# Side-chain substitutions in a minibinder against the ATP synthase epsilon chain

The target was the ATP synthase epsilon chain from Francisella tularensis subsp. tularensis.

Target sequence: MTKKYLKVDVVSPLGSVFKGEADMVSLRGSAGEMGIAYGHTELLSTLPAGVVNVRKDQHTDVLYVSGGIVEVTPTRVTIMVDDMERAENLNQAEAEKARARAKEVLKNPDASKLDIEAANKRLKEADARLKALNSSNGLYYSKDD

Starting binder sequence: SDEEIVASERGKLEEILKGFEDPKLVELLRAEFDEVVKNLTVGDVQKFVKYIGFLLQVVIARR

Here is the predicted structure of the unmutated complex.
């Protein structure tokens, strides 16, 4: 009766979208990849679109997040985002289509600056979804985030 | 102007910070706000303050 777990809460504007416990939370913060365990010092960091791994014992929940902020205490991790999806609920064909559409805009010589900025954002989000899918399915899609 | 927007967002942040009871968390939030102002866009400053409002709602619900 001695093992302690982090409390993990992922929150959107509509409220909590994930609650769980973890011995390790893995994510990419603004300064790079990090792993968070029980007793971690207090920290607050921005997050880009990416993957959050919530591990408890031998089980890992793999989450896509749209970007946001992570707040860490010794006993809790709170992730504030606009959008979150579990990797098991992501659709690989839709993510591949979104990536392809974003790349088409980036190759278009007539694309406006605003179109290019939106396409880059959509590309990062699609790549993060594919990375989350690969993490749970064993398929590898991209060498980078 | 961007300076006026940042000043407005700092005011909003300070109002939200009044709702937190942990002074260490308030210090972290101010420090991270300053880092966002220094290193990121005005839009990112606005997003940061929005997300800290979400955090306050979560903290209050836990009480």
């Amino acid at each position: 009766m001695t093992k302690k777990y982090l409390k993990v809460d992922v929150v959107s504007p509509l409220g909590s979208v994930f609650k769980g416990e973890a011995d390790m939370v893995s994510l990419r913060g603004s300064a790079g990849e990090m792993g968070i365990a029980y007793g971690h010092t207090e920290l607050l960091s921005t997050l880009p679109a990416g993957v959050v791994n919530v591990r408890k014992d031998q089980h890992t929940d793999v989450l896509y997040v749209s970007g946001g902020i992570v707040e860490v205490t010794p006993t809790r991790v709170t992730i504030m985002v606009d959008d979150m999806e579990r990797a098991e609920n992501l659709n690989q064909a839709e993510a591949e289509k979104a990536r392809a559409r974003a790349k088409e805009v980036l190759k278009n010589p007539d694309a406006s600056k605003l179109d290019i900025e939106a396409a880059n954002k959509r590309l990062k989000e699609a790549d993060a979804r594919l990375k989350a899918l690969n993490s749970s399915n064993g398929l590898y899609y991209s060498k980078d985030d | 102007s961007d300076e006026e927007i940042v000043a407005s967002e700092r005011g909003k942040l300070e109002e939200i910070l009044k709702g937190f009871e942990d002074p260490k968390l308030v210090e972290l939030l101010r420090a991270e706000f300053d880092e966002v102002v220094k290193n990121l866009t005005v839009g990112d400053v606005q997003k940061f303050v929005k997300y800290i409002g979400f955090l306050l709602q979560v903290v209050i619900a836990r009480r």

All structures and binding outcomes here were computed, not measured.

## E35->W

The first variant replaced E35, in the binder's second helix, with tryptophan. The starting design could not be placed reliably on the target, so the glutamate had no contacts to assign. The substitution was predicted to strengthen binding greatly. The binder now took up a defined position, with W35 against target loop residue S30, probably because the broad indole ring offered a packing surface that glutamate lacked. This variant became the incumbent, the design to beat, and W35 was carried forward.

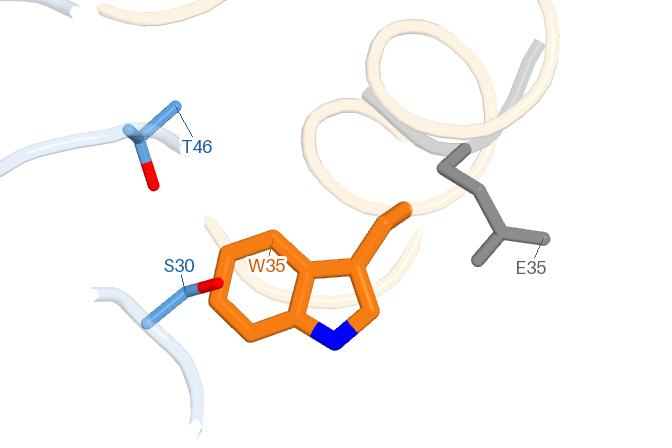
E35->W near target S30 and T46, with the old side chain in gray, the new one in orange and target residues in blue. The close-ups each come from a single predicted structure, whose polar contacts are dashed; some don't hold up in repeat predictions, and the text doesn't count them.

## E32->M

Binder E32, one helical turn from W35, lay against target strand residues L44, S45 and T46 and hydrogen-bonded to the backbone and side chain of T46. Methionine in its place came out far behind the incumbent in the prediction. No dependable complex emerged. Methionine is long and flexible but a poor hydrogen-bond acceptor, which suggested that reach alone was insufficient.

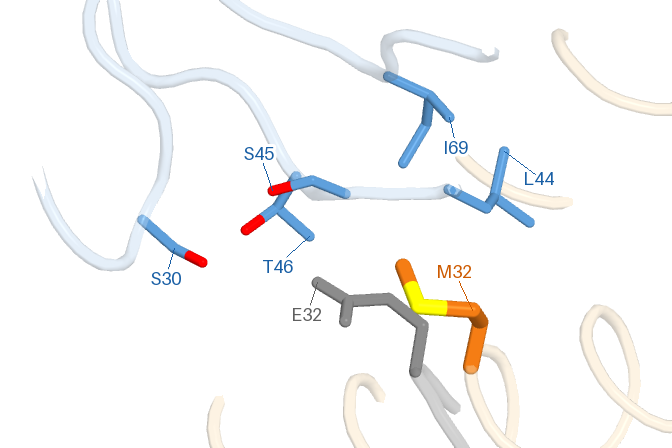
E32->M beside target S30, L44, S45, T46 and I69.

## E32->L

Leucine was next to replace the glutamate that bonded to target T46. This was predicted to impair binding severely, and the binder's position became uncertain. Although target L44 offered a hydrophobic neighbor, leucine could not have satisfied the polar groups of T46.

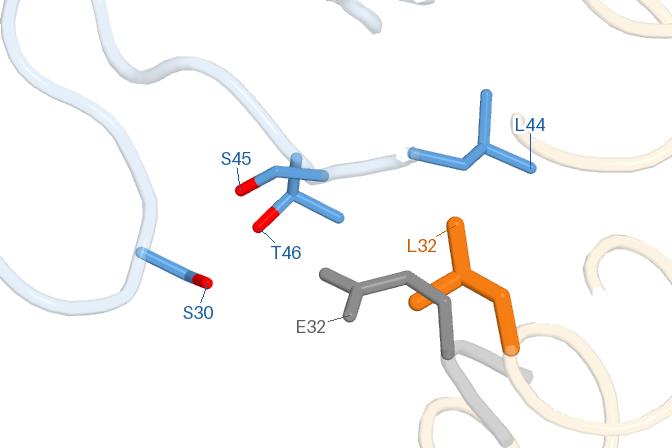
E32->L with target S30, L44, S45 and T46.

## Y51->F

In the binder's third helix, Y51 rested against target G68, I69, V81 and D82 and hydrogen-bonded to D82. Phenylalanine, which keeps the ring without the hydroxyl, was predicted to weaken binding sharply. The model gave no trustworthy arrangement of the chains. Because the chemical change was so small, it pointed to the hydroxyl, and probably its bond to D82, as important.

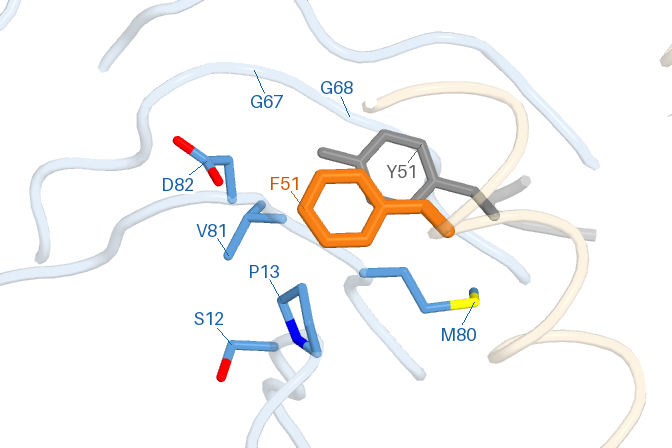
Y51->F among target residues including G68, M80, V81 and D82.

## E32->Q

Glutamine changed the carboxylate of binder E32, the partner of target T46, into a neutral amide of nearly the same shape. The variant fell far behind in the prediction, with no reliable placement. An amide can still hydrogen-bond, but it trades an accepting oxygen for a donating nitrogen. The site therefore seemed to prefer the stronger, charged acceptor.

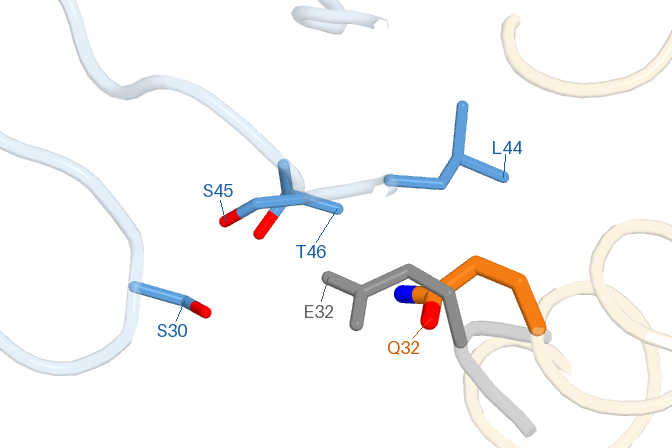
E32->Q alongside target S30, L44, S45 and T46.

## R62->K

Near the end of the binder's third helix, R62 formed a salt bridge with target D9, hydrogen-bonded to T78 and lay against R76 despite their like charges. Substituting lysine was predicted to impair binding greatly, leaving the complex unresolved. Positive charge alone was apparently not enough. Arginine's flat guanidinium group can donate hydrogen bonds in several directions and stack against another arginine, a combination lysine cannot reproduce.

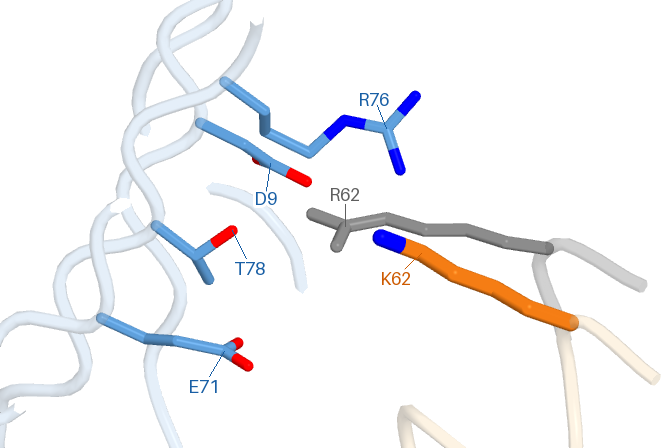
R62->K near target D9, E71, R76 and T78.

## Y51->N

Asparagine replaced the binder tyrosine that covered target G68, I69 and V81 and bonded to D82. The prediction put this variant far behind and did not settle on a bound position. Asparagine is polar but much shorter, so it probably could neither cover the patch nor present a donor where the tyrosine hydroxyl had been.

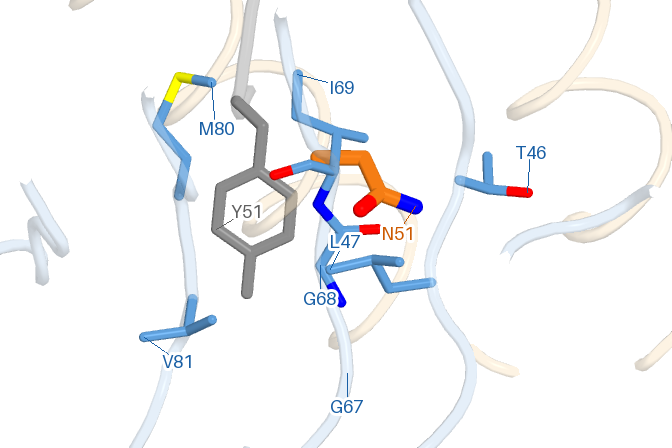
Y51->N, laid onto the earlier design's pose, near target G67, G68, I69, M80 and V81.

## F48->T

Binder F48, in the third helix, contacted target L44, T46 and I69. A change to threonine was predicted to weaken binding greatly. No credible docking remained from which to read contacts, but the small, polar side chain presumably left uncovered a largely hydrophobic patch that the phenyl ring had spanned.

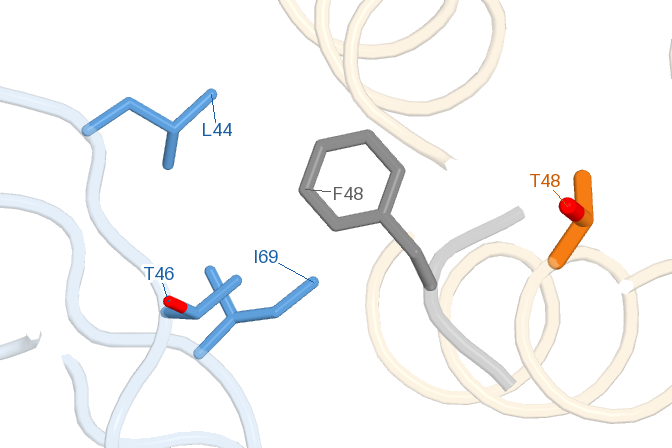
F48->T facing target L44, T46 and I69.

## D22->T

Binder loop residue D22 sat close to target E42, bringing negative charges together. Replacing it with neutral threonine was predicted to weaken binding. T22 made no consistent contact with the target. Relieving repulsion would ordinarily help, so the contacts did not explain the result; the aspartate may have helped to organize the binder's own loop.

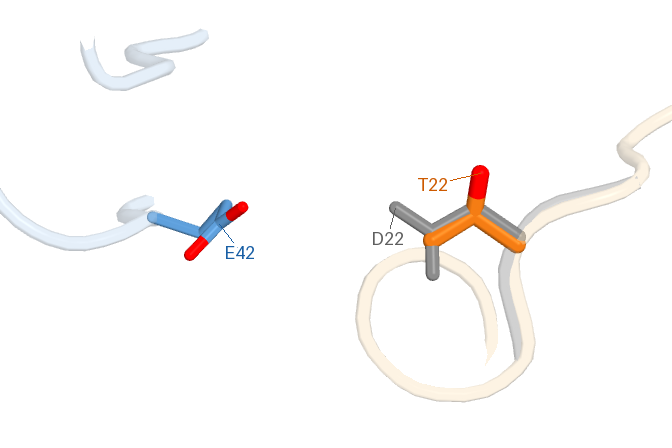
D22->T and target E42.

## R62->M

Methionine took the place of binder R62, which had engaged target D9, R76 and T78. It came out far behind in the prediction, without a well-defined complex. The side chain kept much of arginine's length, but could supply neither the salt bridge nor a comparable hydrogen bond, a likely reason for the loss.

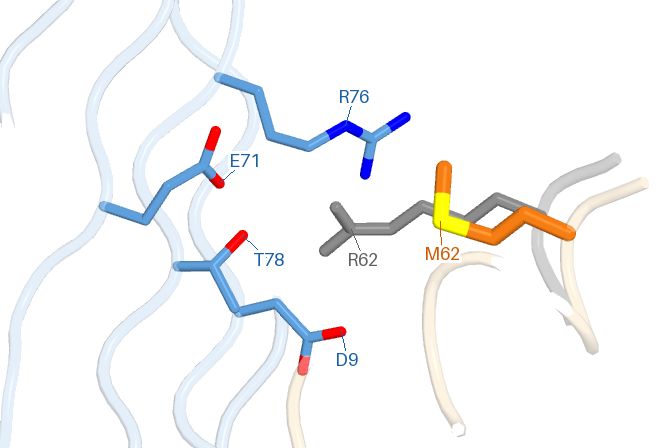
R62->M, laid onto the earlier design's pose, with target D9, E71, R76 and T78.

## R62->H

Histidine was then substituted for the same arginine, the partner of target D9 and T78. This was predicted to impair binding heavily, and the binder could not be located with confidence. Histidine is flat and can hydrogen-bond, but it is shorter and mostly uncharged at neutral pH. Together with lysine and methionine, it suggested that the position needed arginine's reach, charge and geometry at once.

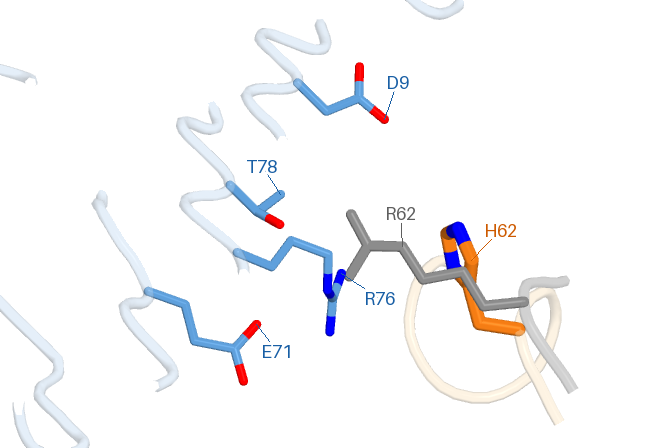
R62->H beside target D9, E71, R76 and T78.

## E32->N

Asparagine put a shorter, neutral side chain where binder E32 had met target L44, S45 and T46. The variant was predicted to weaken binding greatly and yielded no convincing bound arrangement. Lacking both the charge and the length of glutamate, it was probably unable to maintain the hydrogen bonding to T46.

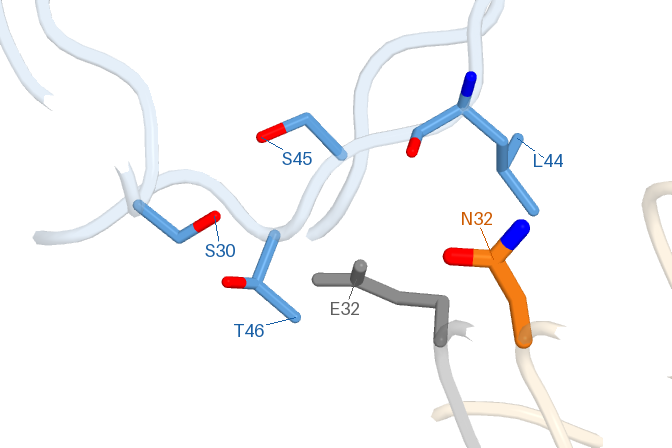
E32->N near target S30, L44, S45 and T46.

## E32->V

Valine, small and branched close to the backbone, replaced the binder glutamate that reached target T46. It finished far behind in the prediction, with the binding position undetermined. Its side chain cannot hydrogen-bond, the likeliest explanation, and its modest helix propensity may have added to the cost.

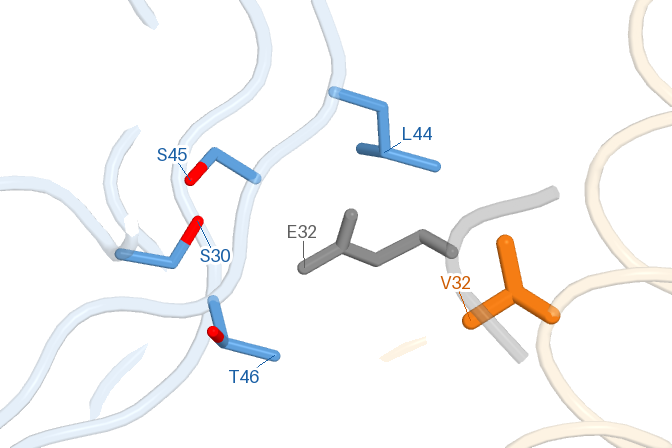
E32->V facing target S30, L44, S45 and T46.

## L55->F

Binder L55, in the third helix, touched target strand residues E71 and M80. Enlarging it to phenylalanine was predicted to impair binding. F55 kept the same partners, but elsewhere binder K24 lost contact with target E42, and binder L28 with target L43. The larger ring may have shifted the binder enough to loosen the neighboring helix's fit, a cost that was invisible at the substituted position itself.

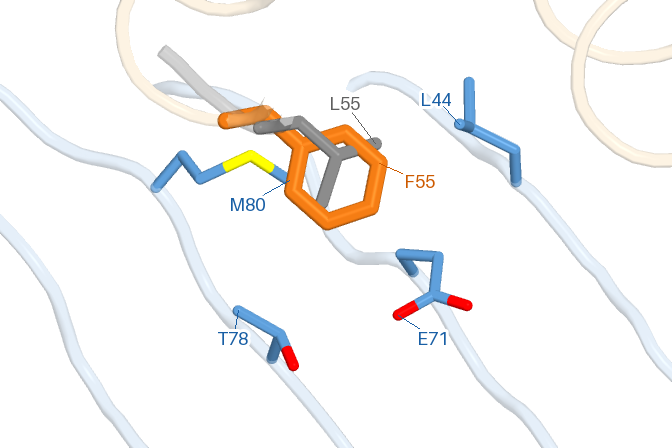
L55->F among target L44, E71, T78 and M80.

## L28->W

In the binder's second helix, L28 fitted against target E42 and L43. Tryptophan here was predicted to weaken binding drastically. The chains no longer adopted a reliable arrangement, perhaps because the rigid indole was too large for a space that suited leucine. The benefit of tryptophan at position 35 did not transfer along the helix.

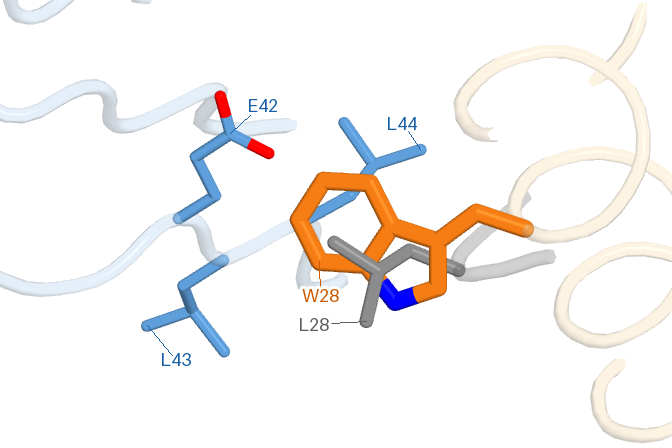
L28->W beside target E42, L43 and L44.

## L29->I

Binder L29, also in the second helix, contacted target L44. Exchanging it for its isomer isoleucine was predicted to improve binding greatly. I29 still touched L44, while binder F54 lost its contacts with target V11 and S12. Those changes did not explain the gain, although moving the side chain's branch point may have improved the fit against L44 or within the binder. The variant, E35->W/L29->I relative to the start, became the incumbent.

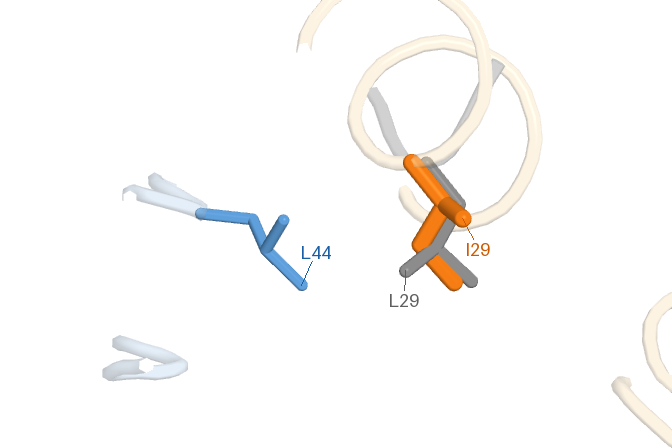
L29->I next to target L44.

## L28->P

On the new incumbent, proline replaced binder L28, which still lay against target E42 and L43. The variant came out behind in the prediction. P28 only grazed target L44. Elsewhere, binder L55 exchanged target M80 for T78, binder K50 lost its salt bridge to target D82, and binder D22 was no longer near target E42. Proline lacks both leucine's reach and a backbone amide hydrogen, so it may have disturbed the helix and reseated the binder.

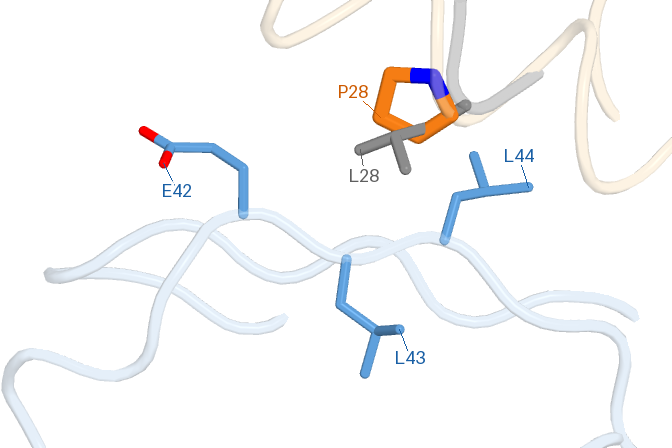
L28->P with target E42, L43 and L44.

## E32->D

In the incumbent, E32 lay along target L44, S45 and T46 and hydrogen-bonded to S30 and to the side chain and backbone of T46. Aspartate, with the same charge on a chain one carbon shorter, was predicted to impair binding greatly. D32 touched L44 and bonded to the backbone of S45, but the bonds to S30 and T46 were gone. The carboxylate apparently needed glutamate's length to reach those partners.

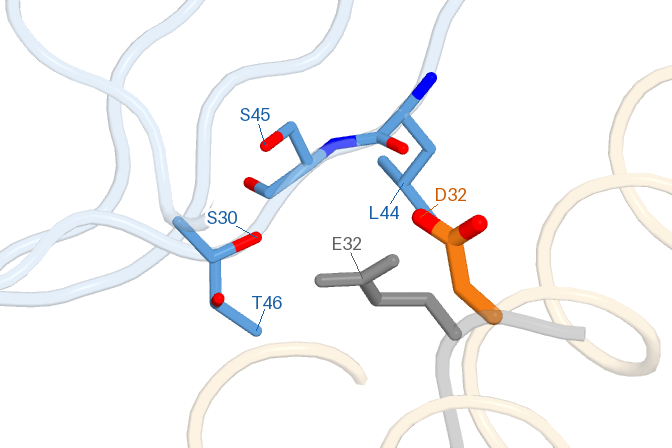
E32->D alongside target S30, L44, S45 and T46.

## The best design and what the target favored

The best design carried E35->W/L29->I. It came out far ahead of the start in the prediction, with a confidently modelled interface.

Final binder sequence: SDEEIVASERGKLEEILKGFEDPKLVELIRAEFDWVVKNLTVGDVQKFVKYIGFLLQVVIARR

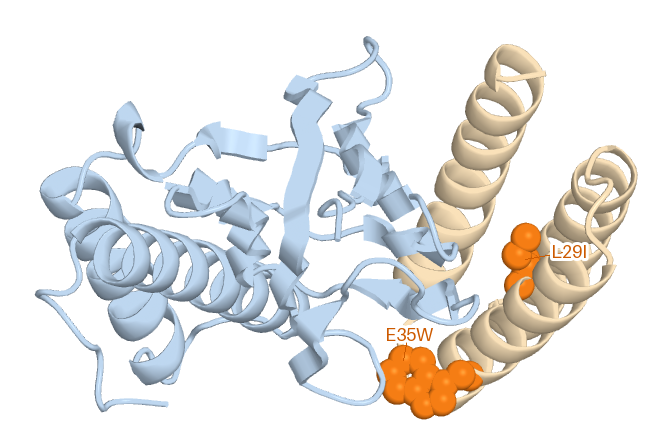
The whole final complex, with the target in pale blue, the binder in pale orange and the side chains changed by E35->W/L29->I as orange spheres.

The predictions favored specific polar side chains on the binder's second and third helices: glutamate at 32 for target S30 and T46, tyrosine at 51 for target D82 and the adjoining surface, and arginine at 62 for target D9, R76 and T78. Every replacement tried at these positions was predicted to weaken binding greatly, however conservative it looked.

Around them, the predictions favored closely fitted hydrophobic residues: tryptophan at 35 against target S30, isoleucine at 29 against target L44, phenylalanine at 48 across target L44, T46 and I69, and leucines at 28 and 55. Binder L25, I52, F54 and V58 added packing, and binder K50 paired with target D82, but none of these was varied.

The predictions argued against shortening or neutralizing E32 and R62, removing the hydroxyl of Y51, shrinking F48, enlarging L28 or L55, and putting proline at 28. They also preferred aspartate to threonine at 22, even with a like charge nearby on the target.